# Designing a nanobody against an MpsC domain protein

The target is the Na+-translocating membrane potential-generating system MpsC domain-containing protein from Paenibacillaceae.

Target sequence: MMIAKGNEMTELKKLLSRFYNEVNKEIYGFGVNQLKISIEDNIIHFLVKHQRIVALKALELRHASTKLAVDHALHSEFKLRFLEKVEAETDLKVVSILRDYDPSTEWASTLAILE

Starting nanobody, numbered sequentially along the chain: QVQLVESGGGLVQPGGSLRLSCAASGSIRVLSAMGWYRQAPGKQRELVAHITTFGYTDYADSVKGRFTISRDNAKNTVYLQMNSLKPEDTAVYYCNEERLTLRDLVSGSRSSDDSWGQGTQVTVSS

A model of the two together, with the target as the first chain:
Amino acid sequence: MMIAKGNEMTELKKLLSRFYNEVNKEIYGFGVNQLKISIEDNIIHFLVKHQRIVALKALELRHASTKLAVDHALHSEFKLRFLEKVEAETDLKVVSILRDYDPSTEWASTLAILE
Amino acid sequence: QVQLVESGGGLVQPGGSLRLSCAASGSIRVLSAMGWYRQAPGKQRELVAHITTFGYTDYADSVKGRFTISRDNAKNTVYLQMNSLKPEDTAVYYCNEERLTLRDLVSGSRSSDDSWGQGTQVTVSS
């Protein structure tokens, strides 16, 4: 029996895109504007553009340390919820999630390392 | 380690119907195909039908239009509805699951991670 691997890759990316958008809405209030998924070996990379939280911009000048703490907490929460969604809905096992977001350009990179 | 539990075989007259089911134990599988092979006495085992987790199906030409495969991903169970049965459909029907790892999908390599059920007899006889 042969699985049509091109179809499976496309559907896996659609599923992961749905997960990413759902978690992004929960954390940042919006889905993503752009999302490119690349898969190489046991690594899945999400290159993403999404809106920043406007209130955090208001904190940049006089409340920088609070802004940094909130940014850190949001990254941690995103990573936890994304991992939980993947493991609840698939048999994929996530070893690590690495993520960074540049609010000035609104680009994020999320790299999931699987077993 | 997956166990496949088959049910629904039996004896039926030509033109009759049977429904096979196969439940896979264990966790939900995102990159898998489940389905049915059959083997008649003195013949090679042949694909009957399979369906992927994402719903893509494939059928042997000899059963197209008569058999329908479906899948319940929440239960990790596949069903084969067999209509308009013919004596030449007589065989042992084996449930099969083929799984791909993420690496297999990316590399194009073929995994040998197949699981098989014990088989259920389907007999179509006047």

Every structure and binding effect described here comes from computation, not from measurement.

## The CDR3 loop

What does p.Arg103Tyr do to the starting design, our first baseline? The binder's Arg103, in CDR3, forms a salt bridge with the target's Asp41. Predicted affinity is lower with tyrosine, so arginine stays. The variant cannot be placed reliably on the target, but losing the positive charge opposite Asp41 is a plausible cause.

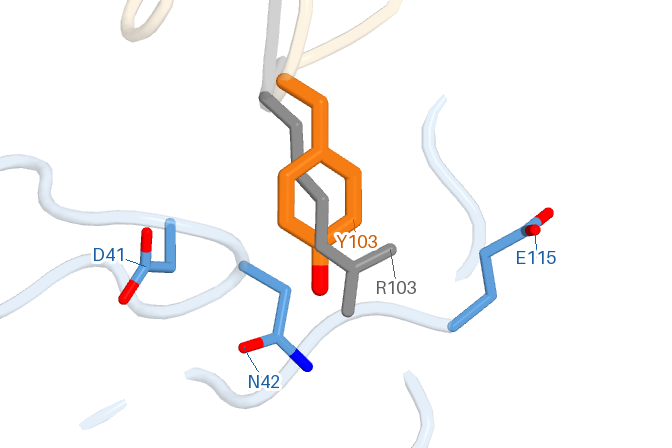
The p.Arg103Tyr site, with the old side chain in gray, the new one in orange, and target residues Asp41, Asn42 and Glu115 in blue. In every panel, a dashed line is a polar contact in that particular model; a bond that most other predictions lack is treated as absent in the text.

Can two CDR3 leucines turn polar, through p.Leu100His and p.Leu105Arg? Leu100 rests against the target's Ile3 and Lys5, and Leu105 against its Lys5, Glu8 and Met9. The pair gives much lower predicted affinity and is dropped. No dependable binding geometry emerges. A charge beside the greasy Met9 may be costly, though the two mutations cannot be judged separately.

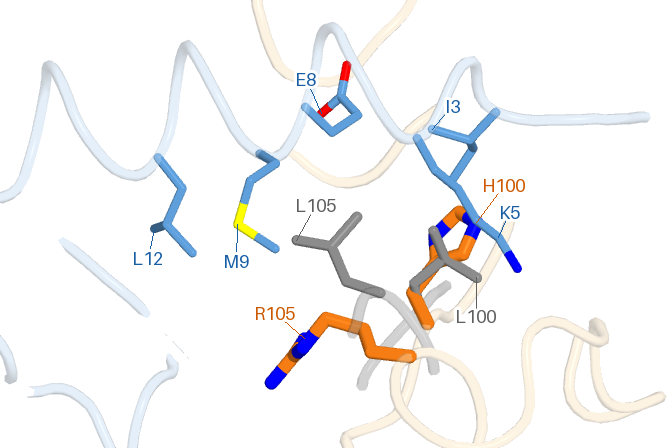
Mutations p.Leu100His and p.Leu105Arg, overlaid on the baseline pose near target residues Ile3, Lys5, Glu8, Met9 and Leu12.

How about p.Thr101Gly, at a CDR3 residue with no lasting contact with the target? Predicted affinity is far lower, and the baseline stands. The variant's placement is uncertain, and contacts do not explain the result. Glycine allows more backbone freedom, so it may loosen the loop that positions its neighbours.

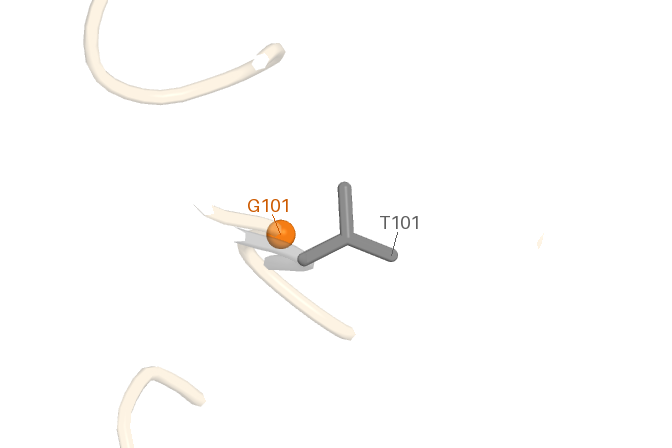
The p.Thr101Gly site, with no target residue near enough to draw.

## CDR2 and the target's N-terminal stretch

What happens when p.Tyr56Gly and p.Leu100Val shrink two side chains at once? In CDR2, Tyr56 lies against the target's Asn7 and Glu11 and hydrogen-bonds to the latter, while Leu100 meets its Ile3 and Lys5. The result is lower predicted affinity, so neither is kept. With no trustworthy model of the complex, removal of the aromatic ring is one suspect, but the valine could also contribute.

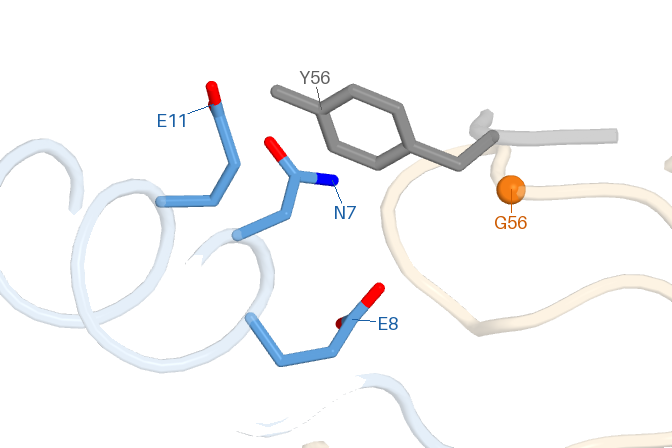
The p.Tyr56Gly site beside target residues Asn7, Glu8 and Glu11.

Does p.Thr52Ile suit CDR2? The binder's Thr52 sits against the target's Glu8 and hydrogen-bonds to it. Isoleucine leaves predicted affinity much lower and is discarded. Its contacts cannot be assigned with confidence, but a larger, nonpolar side chain is probably a poor neighbour for that carboxylate.

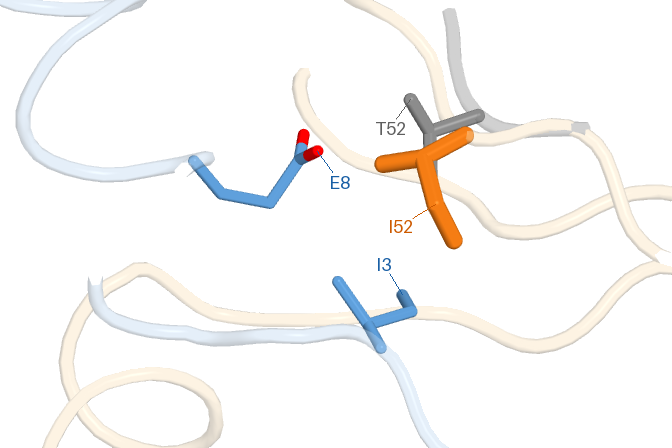
Mutation p.Thr52Ile, overlaid on the baseline pose near target residues Ile3 and Glu8.

What comes of adding a ring to CDR3 with p.Asp104Phe? Asp104 only grazes the target's Lys5. Predicted affinity comes out lower, so aspartate remains. Phe104 does lean on Lys5, and the binder's Leu31 reaches the target's Leu12. However, the binder's Val30 loses the target's Leu92, and its Ala33 and Glu98 lose the target's Ile3. The local gain may not repay the disturbance elsewhere.

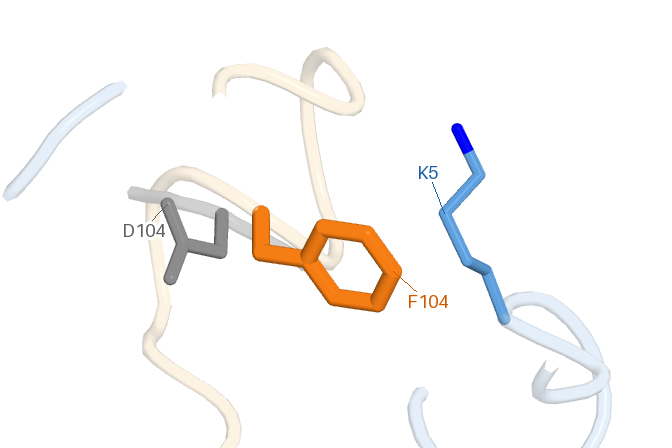
The p.Asp104Phe site next to the target's Lys5.

How does CDR1 respond to p.Ser32Leu? The small serine just brushes the target's Ile3. Leucine brings far lower predicted affinity and is not retained. The model settles on no clear binding arrangement, and such a faint original contact explains little. There may simply be too little room for leucine.

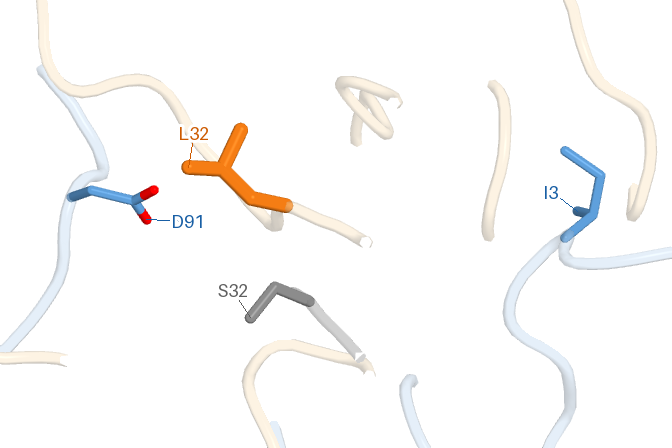
The p.Ser32Leu site with target residues Ile3 and Asp91.

What about two aromatics together, p.Thr52Trp and p.Glu98Phe? Thr52 hydrogen-bonds to the target's Glu8, and Glu98 in CDR3 touches the target's Ile3. Predicted affinity is lower, leaving the starting design as the baseline. The new contacts are uncertain and neither mutation is tested alone, though both replacements of Thr52 fit a preference for something small and polar.

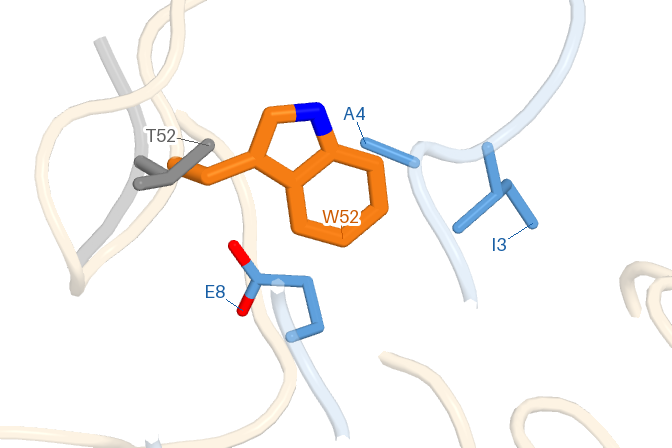
The p.Thr52Trp site among target residues Ile3, Ala4 and Glu8.

## The helix around the target's Glu8

Is there a place for a positive charge in CDR3, through p.Leu100Arg? The leucine it replaces contacts the target's Ile3 and Lys5. Predicted affinity is higher, and this variant becomes the baseline. Arg100 forms a salt bridge with the target's Glu8, which the binder's Tyr56 now touches too. The charge pairing appears to outweigh lost packing, including that of the binder's Ala33 and Glu98 on the target's Ile3, and of Val106 on the target's Ile39.

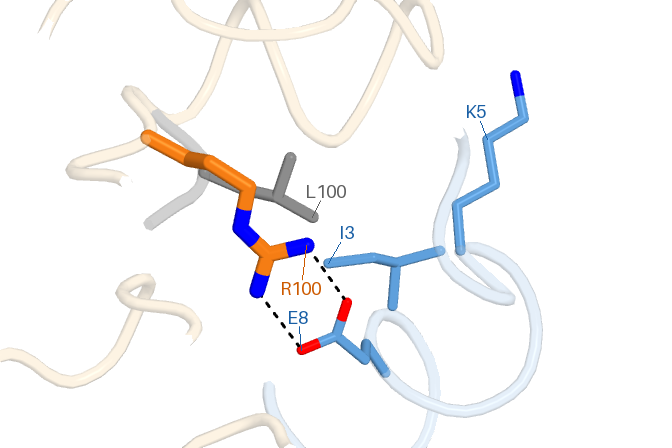
The p.Leu100Arg site with target residues Ile3, Lys5 and Glu8.

What follows from combining p.Arg29Asn in CDR1 with p.Tyr56Phe in CDR2? Arg29 rests on the target's Asp91, while Tyr56 covers its Asn7, Glu8 and Glu11, with a hydrogen bond to Glu11. Together they yield higher predicted affinity, and both are carried forward.

Asn29 touches the target's Asp91 and Leu92, and Phe56 keeps the ring's packing without the hydrogen bond. Elsewhere in the binder, Val30 shifts its backbone hydrogen bond from the target's Asp91 to Thr90, Asp58 meets the target's Met1, and Thr52 loses its hydrogen bond to Glu8. The tyrosine hydroxyl looks dispensable and CDR1 may sit better, but neither mutation can claim the gain alone.

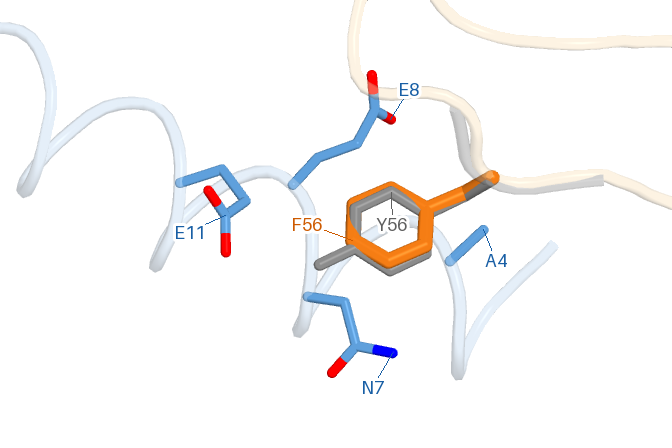
The p.Tyr56Phe site facing target residues Ala4, Asn7, Glu8 and Glu11.

How do p.Asn29Gln and p.Phe54Arg fare? Asn29 contacts the target's Asp91 and Leu92, and Phe54 in CDR2 lies across its Glu8, Glu11 and Leu12. Predicted affinity ends up far lower, and both are set aside. No reliable pose is available. Arginine might seem a match for the glutamates, yet the ring may matter more because it covers Leu12 and their nonpolar stems. Glutamine could share the blame.

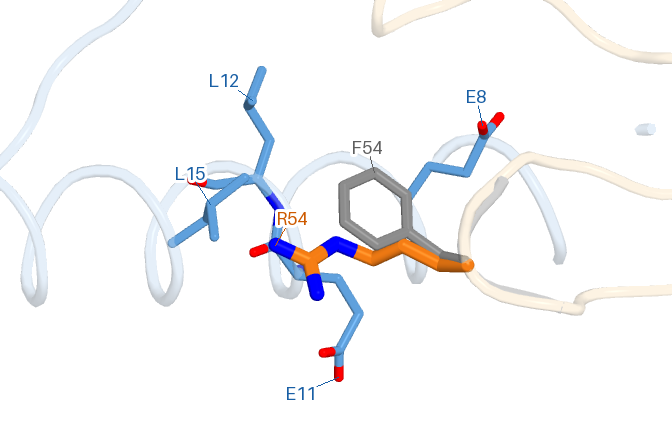
Mutation p.Phe54Arg, overlaid on the baseline pose near target residues Glu8, Glu11, Leu12 and Leu15.

What does p.Leu105Phe change in CDR3? In this baseline, Leu105 nestles against the target's Glu8 and Met9. With phenylalanine, predicted affinity is higher, and the mutation joins the baseline. The ring keeps both contacts and extends to the target's Leu12, probably burying more of the helix's hydrophobic surface. The binder's Thr52 regains its hydrogen bond to Glu8 and Arg103 adds one to the target's Asn42, while Asp58 leaves the target's Met1.

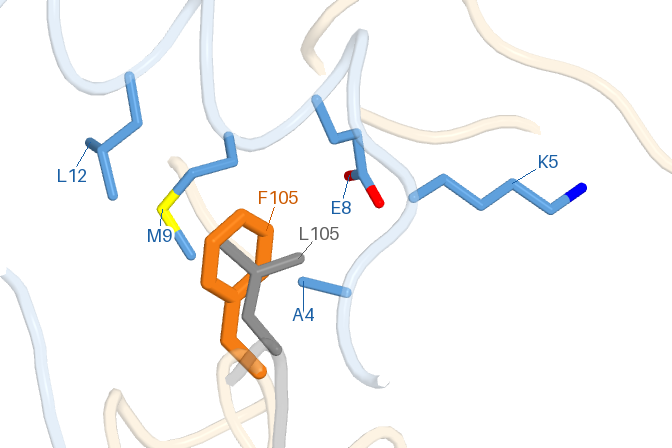
The p.Leu105Phe site with target residues Ala4, Lys5, Glu8, Met9 and Leu12.

## Near the target's Met2, Asp41 and Asp91

Does the extra reach of p.Asp58Glu matter in CDR2? Asp58 now has no consistent partner on the target. Predicted affinity is about the same, so the baseline holds. Glutamate only skims the target's Met2, presumably too lightly to count.

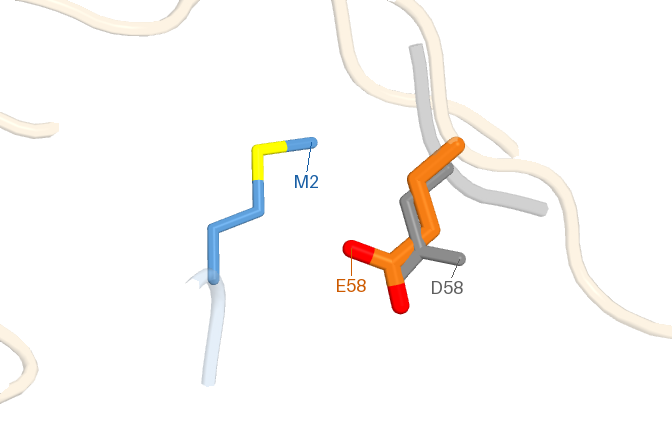
The p.Asp58Glu site near the target's Met2.

What does a hydroxyl do in CDR3, by way of p.Val106Thr? Val106 makes glancing contact with the target's Ala4, Met9, Ile39, Glu40 and Asp41. There is little change in predicted affinity, and valine stays. Thr106 settles against Glu40 and Asp41 and hydrogen-bonds to the Asp41 backbone. That bond may merely repay the cost of taking the hydroxyl out of water.

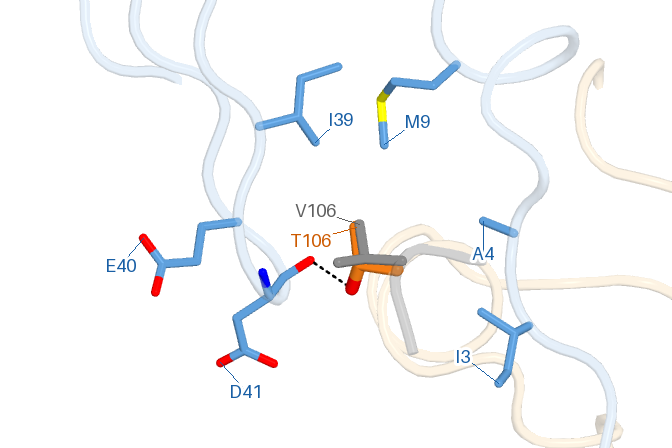
The p.Val106Thr site with target residues including Met9, Ile39, Glu40 and Asp41.

What if p.Asn29Gly removes the CDR1 side chain that touches the target's Asp91 and Leu92? Predicted affinity is essentially unchanged, and the baseline keeps asparagine. Gly29 hardly reaches Asp91, and the backbone hydrogen bond of the binder's Val30 moves back from the target's Thr90 to Asp91. This suggests that the asparagine side chain contributes little.

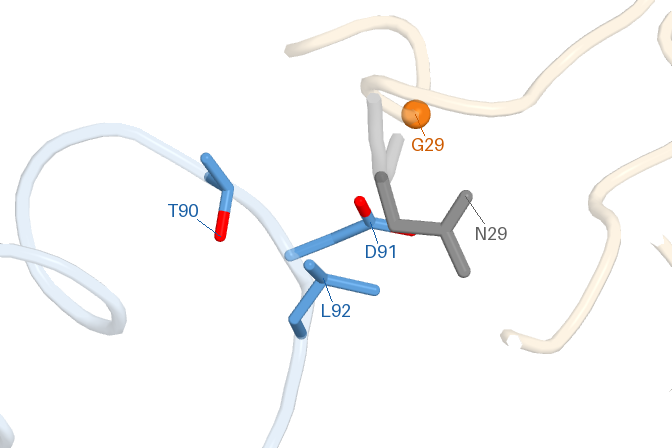
The p.Asn29Gly site beside target residues Thr90, Asp91 and Leu92.

## The whole interface

The best design carries p.Arg29Asn, p.Tyr56Phe, p.Leu100Arg and p.Leu105Phe. Its predicted affinity is much higher than the starting design's, and its interface is modelled with confidence.

Final nanobody: QVQLVESGGGLVQPGGSLRLSCAASGSINVLSAMGWYRQAPGKQRELVAHITTFGFTDYADSVKGRFTISRDNAKNTVYLQMNSLKPEDTAVYYCNEERRTLRDFVSGSRSSDDSWGQGTQVTVSS

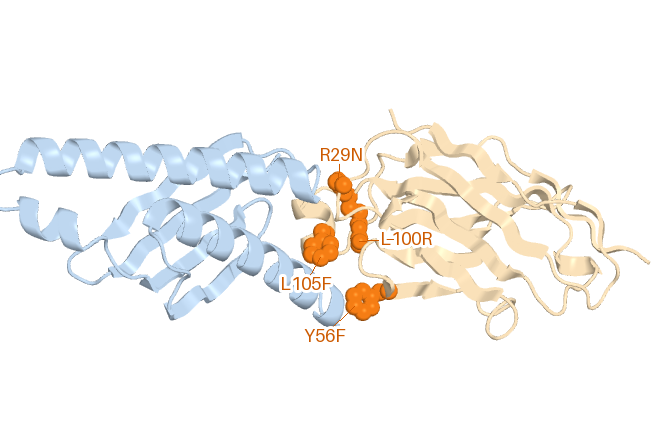
The final complex, with the target in pale blue, the binder in pale orange and the side chains that differ from the start as orange spheres.

The predictions favor a binder that covers the target's helix from Asn7 to Leu12 with aromatic rings, here Phe54, Phe56 and Phe105. They also favor polar partners for the target's Glu8: a positive charge at binder position 100 and a small hydrogen-bonding side chain at 52.

Beyond that helix, the binder's Arg103 pairs with the target's Asp41 and is preferred over tyrosine. The binder's Leu102 lies against the target's Ile39, Asn42, Ile44 and Leu114, while its Ser27, Val30, Leu31 and Arg99 engage the target's Thr90 to Leu92 stretch, although no trial tests these side chains.

Binder positions 29, 58 and 106 tolerate the single swaps tried without a predicted gain. The predictions argue against glycine at 101 and bulky nonpolar residues at 32, 52 or 104. Less firmly, since these appear only in paired mutations, they also discourage arginine at 54 or 105 and removing the ring at 56.